User: The site I want to bind on this target, a putative XRE-family transcriptional regulator from Pseudomonadota, poses a mixed chemical problem. Greasy side chains (Ala31, Ile33, Val55, Leu59) lie among charged ones (Glu51, Lys52, Glu58), so a binder must bury hydrophobic surface without leaving those charges unanswered. The starting binder is a nanobody, and each chain is numbered sequentially from its first residue.
Target sequence: MGSIVCEAFGRNLRAIRKSKGFSQERLAHDAGIDRSYVGKIERGEVNITLEKIYVFAELLECSPKDLMPDLNQH
Starting nanobody: QVQLQESGGGLVQAGGSLRLSCAASGSTSPIFLMGWYRQAPGKQRELVAHSIGRKLIIYADSVKGRFTISRDNAKNTVYLQMNSLKPEDTAVYYCNAKQFSGSGDLLEYWGQGTQVTVSS

A model of the two together, with the target as the first chain:
Amino acid sequence: MGSIVCEAFGRNLRAIRKSKGFSQERLAHDAGIDRSYVGKIERGEVNITLEKIYVFAELLECSPKDLMPDLNQH
Amino acid sequence: QVQLQESGGGLVQAGGSLRLSCAASGSTSPIFLMGWYRQAPGKQRELVAHSIGRKLIIYADSVKGRFTISRDNAKNTVYLQMNSLKPEDTAVYYCNAKQFSGSGDLLEYWGQGTQVTVSS
């Protein structure tokens, strides 16, 4: 299914999205994607590419580093 | 479907300036990835400048300090200001864009190109 890295990324995305006040629907709309795709990412079902990570960081007004799993928290 | 139209190319003497424009049409969804490549005769297409949103901007080493990429998001338009032009900048310049599909794929689009010729 998903890898532990994809699951950790998904948790980070969800946490930051919520902290910035975005619903899944709003983030999906602003990115131009389906809400179901956002859900898959947040559940760790998608191995997201770097370009897509940078788009999400732009939309959420955060650093791409904030979305990446921390190597020392496992 | 996104269509990209370049403009602003032409003939200029070395040391001169040109400003290229690329207008994207055919979509109501935002376009976050827009930039420029170039291809000289007999050479491979190469990156000139590219951007993701407003925060990530990347230039080829050969153009740093001389070229500036900018955007007008309201017009879905990207610009390339080219200063201190050199004969080696002679090429066809292509606009490039990537846009999310609903399923999350990044779909890539290319313009037809605009010729830039720099005479010595």
How does the nanobody approach the problem?

Reply: With all three CDR loops. In CDR1, Phe32 packs against the target's Val55 and Leu59, and Leu33 lies on Glu51. In CDR2, Ile52 covers Tyr54 and Val55, Leu56 covers Tyr54, and Arg54 pairs with Glu58. In CDR3, Lys98 forms a salt bridge with Glu51, Phe100 fills the space between Ala31, Ile33, Lys52 and Val55, and Leu106 rests on Glu51 and Lys52. The backbones of Gly102 and Gly104 hydrogen-bond to Asp34 and Lys52. All of this, structures and outcomes alike, is computer prediction; no assay has tested it. The starting nanobody is the first reference.

User: Take a variant with three mutations: S29T and F32L in CDR1, and G53A in CDR2. How does it compare?

Reply: Computed binding goes down, so the reference stays. Leu32 shifts to the target's Ala31, giving up Val55 and Leu59. Ala53 gains packing on Glu58, but Ile52 loses Tyr54 and Val55, and the backbone hydrogen bond from Arg54 to Glu58 disappears. Thr29 does no more than Ser29 did. Losing the aromatic ring at 32 may contribute, though three changes at once can't be separated.

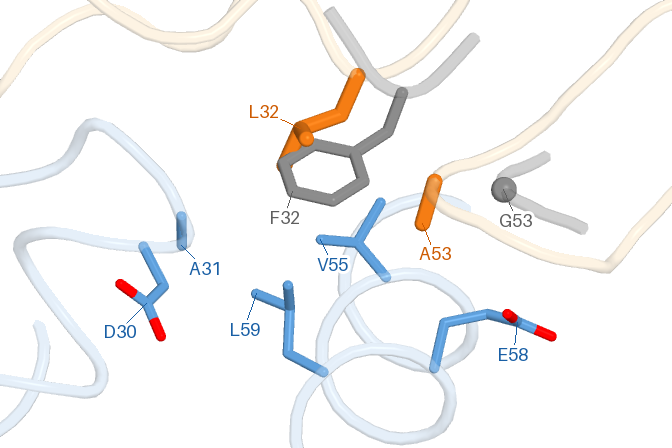
Close-up of F32L and G53A, with the old side chains gray, the new ones orange, and the target's Asp30, Ala31, Val55, Glu58 and Leu59 blue. Here and below, any dashes link polar atoms that lie close in one sampled model; a bond that most other predictions lack is treated as absent in the text.

User: What about F32M alone, which puts a long, flexible, non-aromatic chain at that CDR1 position?

Reply: It is inferior by the score, and the reference holds. Met32 keeps the contact with the target's Val55 but trades Leu59 for Glu58. That swaps a greasy neighbor for an acidic one, which probably suits a hydrophobic side chain less well.

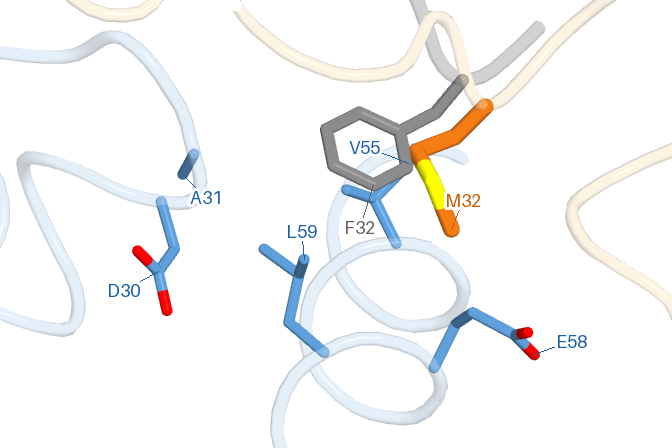
F32M in close-up, beside the target's Asp30, Ala31, Val55, Glu58 and Leu59.

User: Next, a variant with one mutation in each loop: F32V, I52V and F100Y. The first two shorten hydrophobic side chains, and the third adds a hydroxyl to the CDR3 ring.

Reply: This one scores far below the reference, which is kept. The model finds no arrangement it trusts, so there are no new contacts to read. All three original residues touch the target's Val55, so the variant disturbs one greasy patch from three sides. Which mutation does the most harm is unknown.

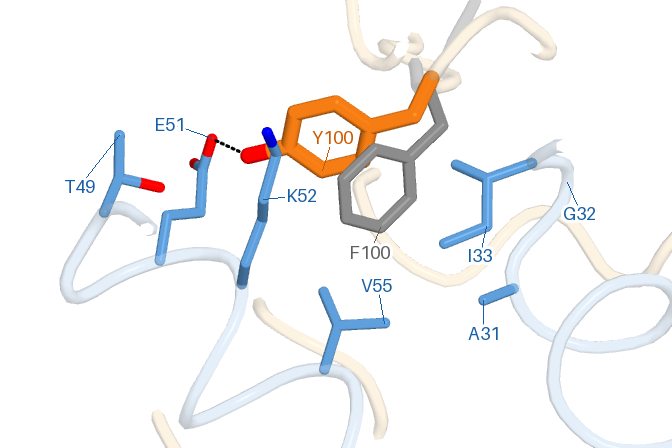
F100Y in close-up, with the target's Ala31, Gly32, Ile33, Thr49, Glu51, Lys52 and Val55.

User: Now G102N in CDR3. Gly102 meets the target's Asp34 backbone to backbone.

Reply: Computed binding hardly moves, and the reference is unchanged. Asn102 makes the same backbone-to-backbone hydrogen bond with Asp34. Since the contact doesn't depend on a side chain, it is reasonable that adding one here costs little.

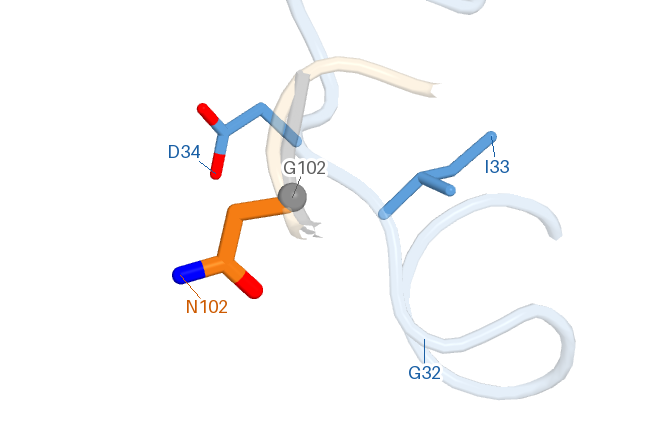
G102N in close-up, near the target's Gly32, Ile33 and Asp34.

User: Consider F32Y and L33H in CDR1 together with G104S in CDR3. The first two bring polar groups to hydrophobic positions; the third alters a glycine whose backbone bonds to Lys52.

Reply: The variant is far inferior by the score, and the reference remains. The predicted complex loses its definition, so the fate of each contact is unknown. Added polarity where Phe32 and Leu33 were packing is a plausible cause, but G104S can't be cleared.

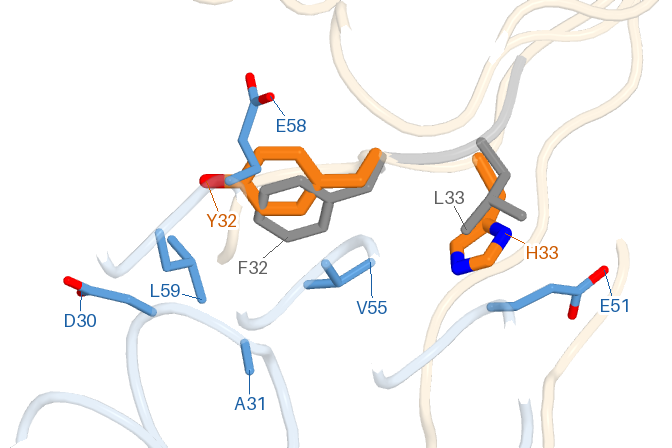
F32Y and L33H in close-up, with the target's Asp30, Ala31, Glu51, Val55, Glu58 and Leu59.

User: D105Y is a single mutation in CDR3. Asp105 sits at the edge of the interface, only just reaching the target's Lys52. Does a large aromatic ring do better there?

Reply: No, computed binding goes down sharply, and the reference stays as it is. Again the model can't place the nanobody with confidence. The slight contact of Asp105 doesn't account for so large a drop. Tyrosine is bulkier and lacks the negative charge that sits near Lys52, and either difference might matter.

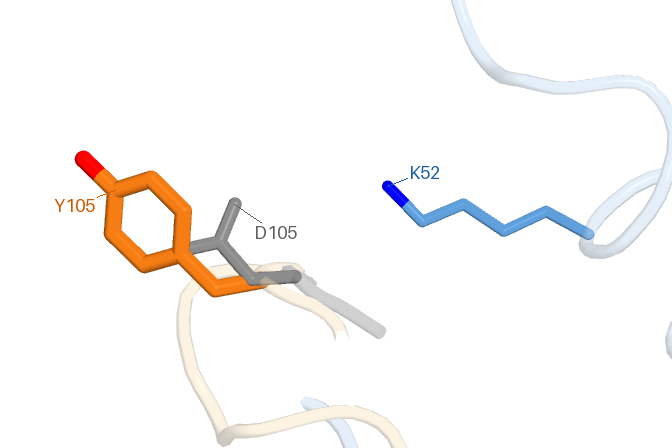
D105Y in close-up, beside the target's Lys52.

User: What happens with L33R in CDR1 plus S103M and L106Y in CDR3?

Reply: The score is about level with the reference, so nothing is carried forward. The contacts are thoroughly reshuffled, however. Arg33 forms a salt bridge with the target's Glu51, and Tyr106 hydrogen-bonds to Thr49 and Glu51. In exchange, Lys98 no longer packs on Glu51, Phe32 leaves Leu59, Ile52 leaves Val55, and residue 106 gives up Lys52. Met103 adds only glancing contacts. New polar contacts seem to be paid for with lost packing.

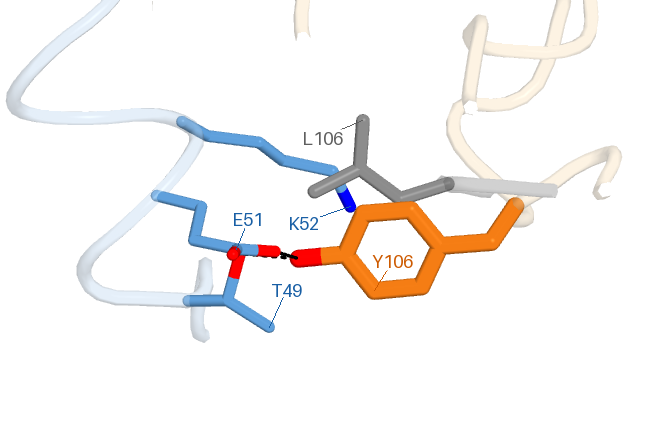
L106Y in close-up, with the target's Thr49, Glu51 and Lys52.

User: Try L33I by itself. It keeps the size and greasiness of the side chain but moves the branch closer to the backbone.

Reply: Computed binding goes up, and L33I is carried into the reference. Leu33 lay against the target's Glu51, whereas Ile33 packs on Val55. Leu106 loses its contact with Glu51 along the way. A likely reason for the gain is that a hydrophobic side chain now has a hydrophobic partner instead of an acidic one.

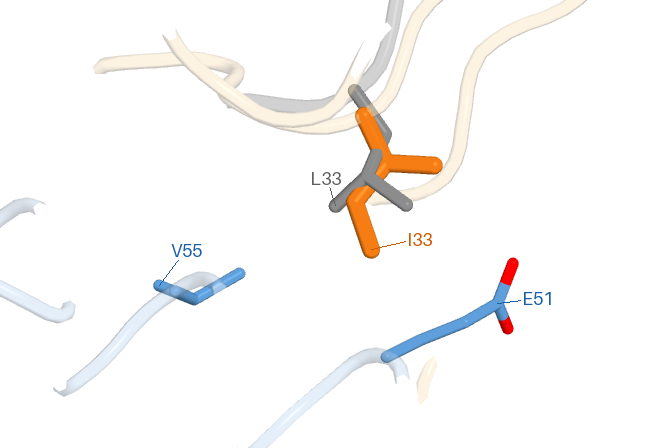
L33I in close-up, with the target's Glu51 and Val55.

User: On that new reference, take F32Y and I33T in CDR1 with F100L in CDR3. Phe32 now touches Val55, Glu58 and Leu59.

Reply: The result scores far below the reference, which doesn't change. No dependable pose emerges, so the contacts can't show what fails. The three mutated residues all pack on the target's Val55, and the replacements are either more polar or no longer aromatic. That probably weakens the shared hydrophobic core, though the blame can't be divided.

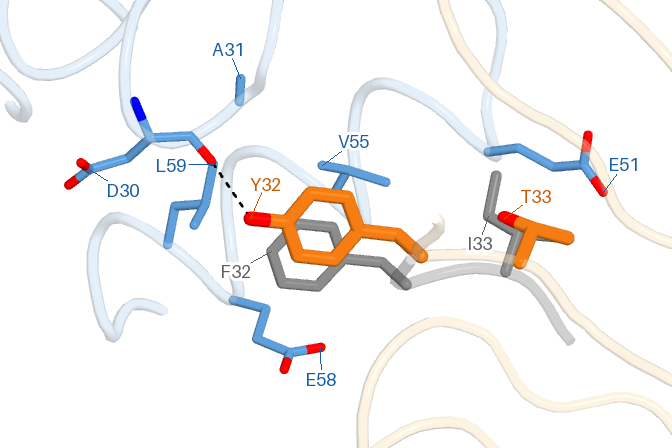
F32Y and I33T in close-up, with the target's Asp30, Ala31, Glu51, Val55, Glu58 and Leu59.

User: In CDR2, K55R swaps one positive side chain for another. Lys55 rests on the target's Ala57 and Glu58.

Reply: K55R is superior by the score and joins the reference. Arg55 forms a salt bridge with Glu58, and its side chain also hydrogen-bonds to the backbone of Ala57 and Cys62. The charge is the same, so the benefit probably comes from arginine's ability to make several polar contacts at once.

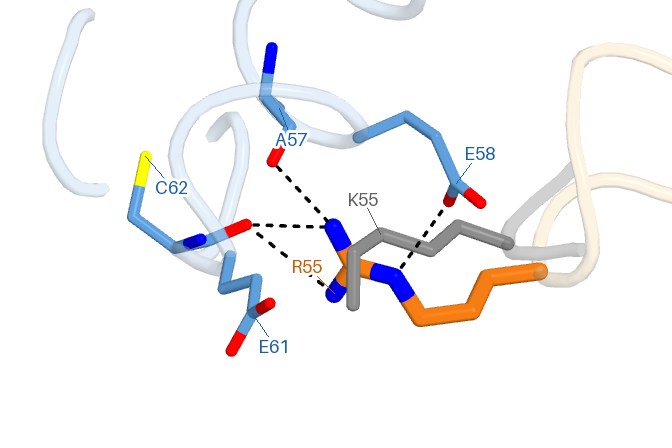
K55R in close-up, with the target's Ala57, Glu58, Glu61 and Cys62.

User: Now three together: S29V and P30R in CDR1, and R54N in CDR2. In the current reference, residues 29 and 30 have no steady contact, and Arg54 holds Glu58 through its backbone.

Reply: The variant scores above the reference and replaces it. Arg30 forms a salt bridge with the target's Glu58, while Asn54 keeps the backbone hydrogen bond to the same residue. Val29 only grazes the target, and Ile33 gains packing on Glu51. The new charge pairing at 30 is an attractive explanation, but this variant alone doesn't isolate it.

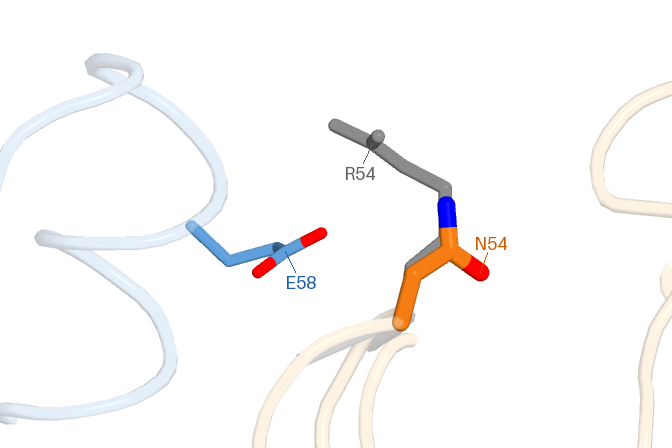
R54N in close-up, beside the target's Glu58.

User: Then R30F tests that position directly, with an aromatic ring in place of the charge.

Reply: Computed binding goes down, and Arg30 stays in the reference. Phe30 finds no lasting contact on the target, and the salt bridge with Glu58 is gone. Arg55 packs on Glu58 as well, but that doesn't make up the difference. It supports the idea that a positive charge is useful at 30.

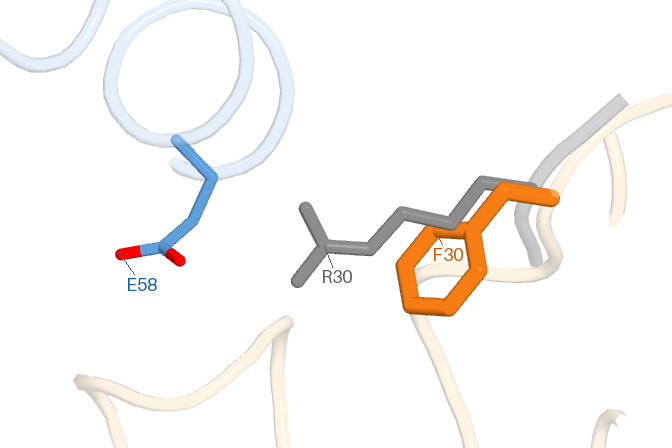
R30F in close-up, near the target's Glu58.

User: K98S does something similar in CDR3: it removes the lysine paired with Glu51 and leaves a small, neutral side chain.

Reply: It is inferior by the score, so the reference keeps Lys98. Ser98 doesn't reach the target, leaving Glu51 without its salt bridge. Phe100 also loses Ala31, and Leu106 loses Lys52. The missing charge is the simplest explanation, with some loosening of the CDR3 packing around it.

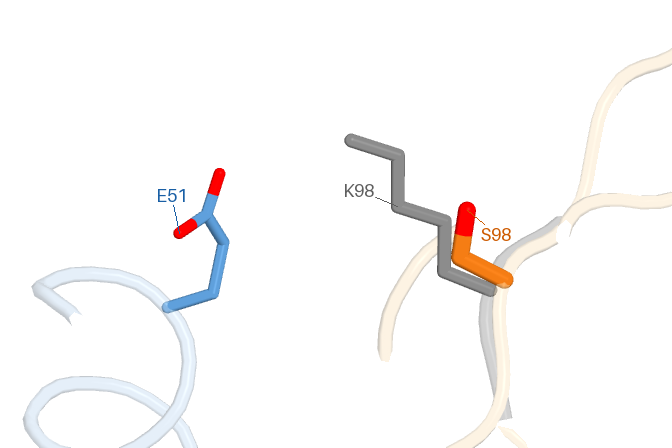
K98S in close-up, near the target's Glu51.

User: L56I in CDR2 is a subtle one. Leu56 packs on the target's Tyr54, and isoleucine is just as greasy.

Reply: Even so, the variant scores below the reference, which stands. Ile56 still packs on Tyr54, and no other contact is seen to change. The contacts therefore don't explain the drop; a difference in side-chain shape is possible, but nothing here shows it.

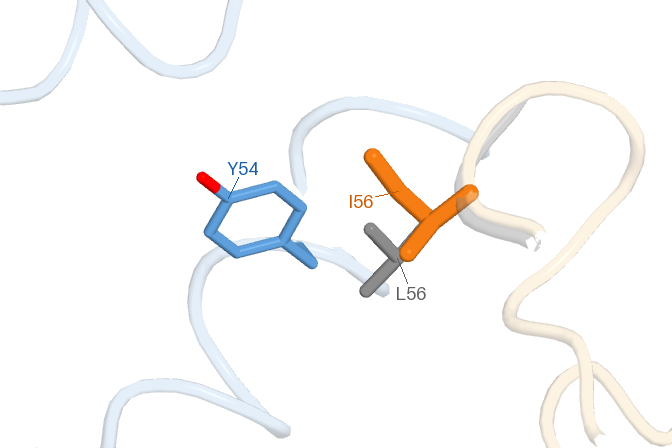
L56I in close-up, with the target's Tyr54.

User: What about R30H, N54R and L106S together? They touch all three loops, and N54R restores the original arginine.

Reply: Computed binding falls a long way, and the reference is retained. His30 hydrogen-bonds to the backbone of the target's Asp30 but loses the salt bridge with Glu58. Arg54 supplies one of its own to Glu58 and keeps the backbone bond. Ser106 has no steady contact, where Leu106 packed on Lys52. Phe32 also leaves Glu58, and Phe100 leaves Ala31. Lost packing may outweigh the restored charge pair, but the three effects can't be untangled.

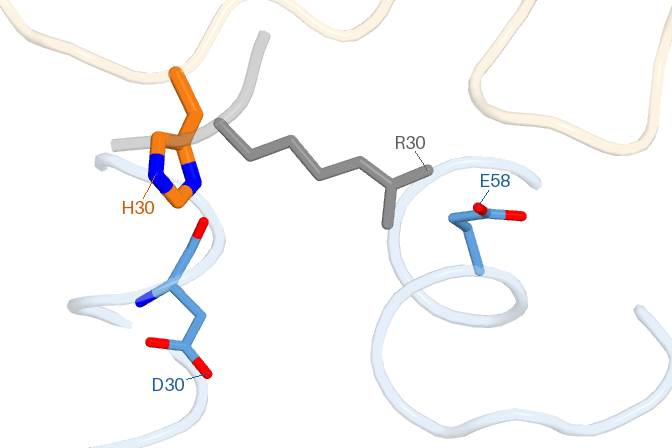
R30H in close-up, with the target's Asp30 and Glu58.

User: Back to position 56, this time with L56R: a long, positive side chain in an area with acidic Glu58 nearby.

Reply: L56R is inferior by the score, and Leu56 remains in the reference. On paper Arg56 gains a good deal: packing on Tyr54 and Pro64, a salt bridge with Glu58 and a hydrogen bond to the backbone of Cys62. But Ile33 and Ile52 both lose Glu51, and Arg55 loses its hydrogen bond to the backbone of Ala57. Arg30 and Arg55 already serve Glu58, so a third positive charge probably adds little there.

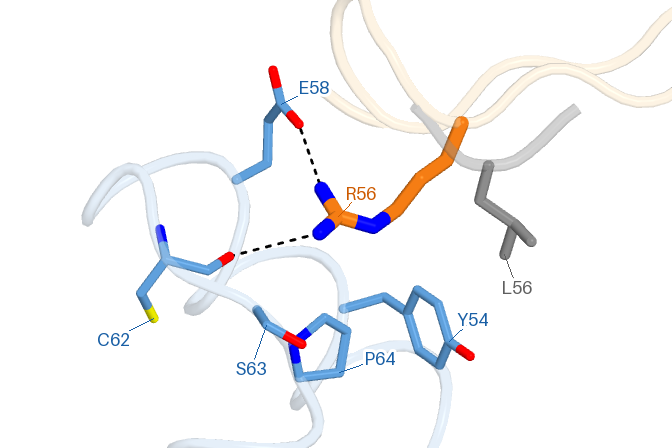
L56R in close-up, with the target's Tyr54, Glu58, Cys62, Ser63 and Pro64.

User: And K98E, which reverses the charge facing Glu51?

Reply: Computed binding drops steeply, and the reference keeps its lysine. Glu98 puts a negative charge close to the target's negative Glu51. Phe100 shifts onto Glu51 and leaves Ala31, Ile33 and Val55. Repulsion between like charges is the likely cause, and it fits the milder loss with neutral serine.

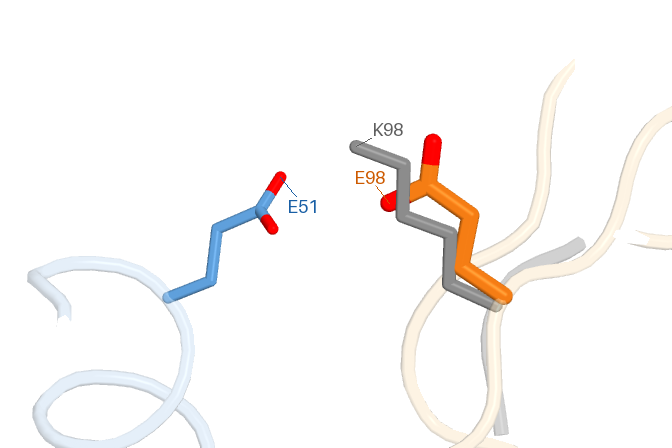
K98E in close-up, with the target's Glu51.

User: Where does that leave the reference?

Reply: With five mutations relative to the start: S29V, P30R, L33I, R54N and K55R. It is the best design overall, far superior to the starting nanobody by the score, and its interface is predicted with confidence.
Final nanobody: QVQLQESGGGLVQAGGSLRLSCAASGSTVRIFIMGWYRQAPGKQRELVAHSIGNRLIIYADSVKGRFTISRDNAKNTVYLQMNSLKPEDTAVYYCNAKQFSGSGDLLEYWGQGTQVTVSS

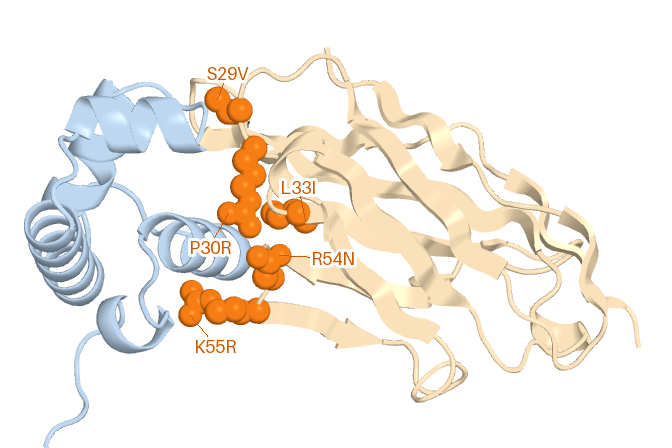
The whole final complex, with the target pale blue, the nanobody pale orange, and the side chains that differ from the start shown as orange spheres.

User: So what does this target want from a binder?

Reply: The predictions favor a greasy center with positive charges placed around it. At the center, Phe32 and Ile33 pack on the target's Val55, along with Ile52 and Phe100. Position 32 favors phenylalanine: methionine alone scores lower, and leucine, valine and tyrosine appear only in variants that lose ground. At 33, isoleucine is predicted to beat leucine; arginine is tolerated in one combination, while histidine and threonine occur only in heavy losses. Changes at 52 and 100 were likewise never tested alone, so keeping Ile52 and Phe100 is the cautious choice.

Around that center, the target's acidic residues call for positive partners. Glu51 favors Lys98, with serine worse and glutamate much worse. Glu58 favors Arg55 over lysine and Arg30 over phenylalanine. More charge isn't automatically better, though: at 56, leucine on Tyr54 outscores arginine, and isoleucine too.

Some contacts rely on backbone. Gly102 accepts asparagine with little change, and residue 54 keeps its bond to Glu58 as either arginine or asparagine. Gly104 also bonds through its backbone, but serine there was tried only within a failing combination.

What the predictions advise against is polarity in the hydrophobic center, negative charge facing Glu51, and a bulky tyrosine at 105. Leu106 looks worth keeping, with less certainty: serine appears only in a much weaker combination, and tyrosine in one that breaks even.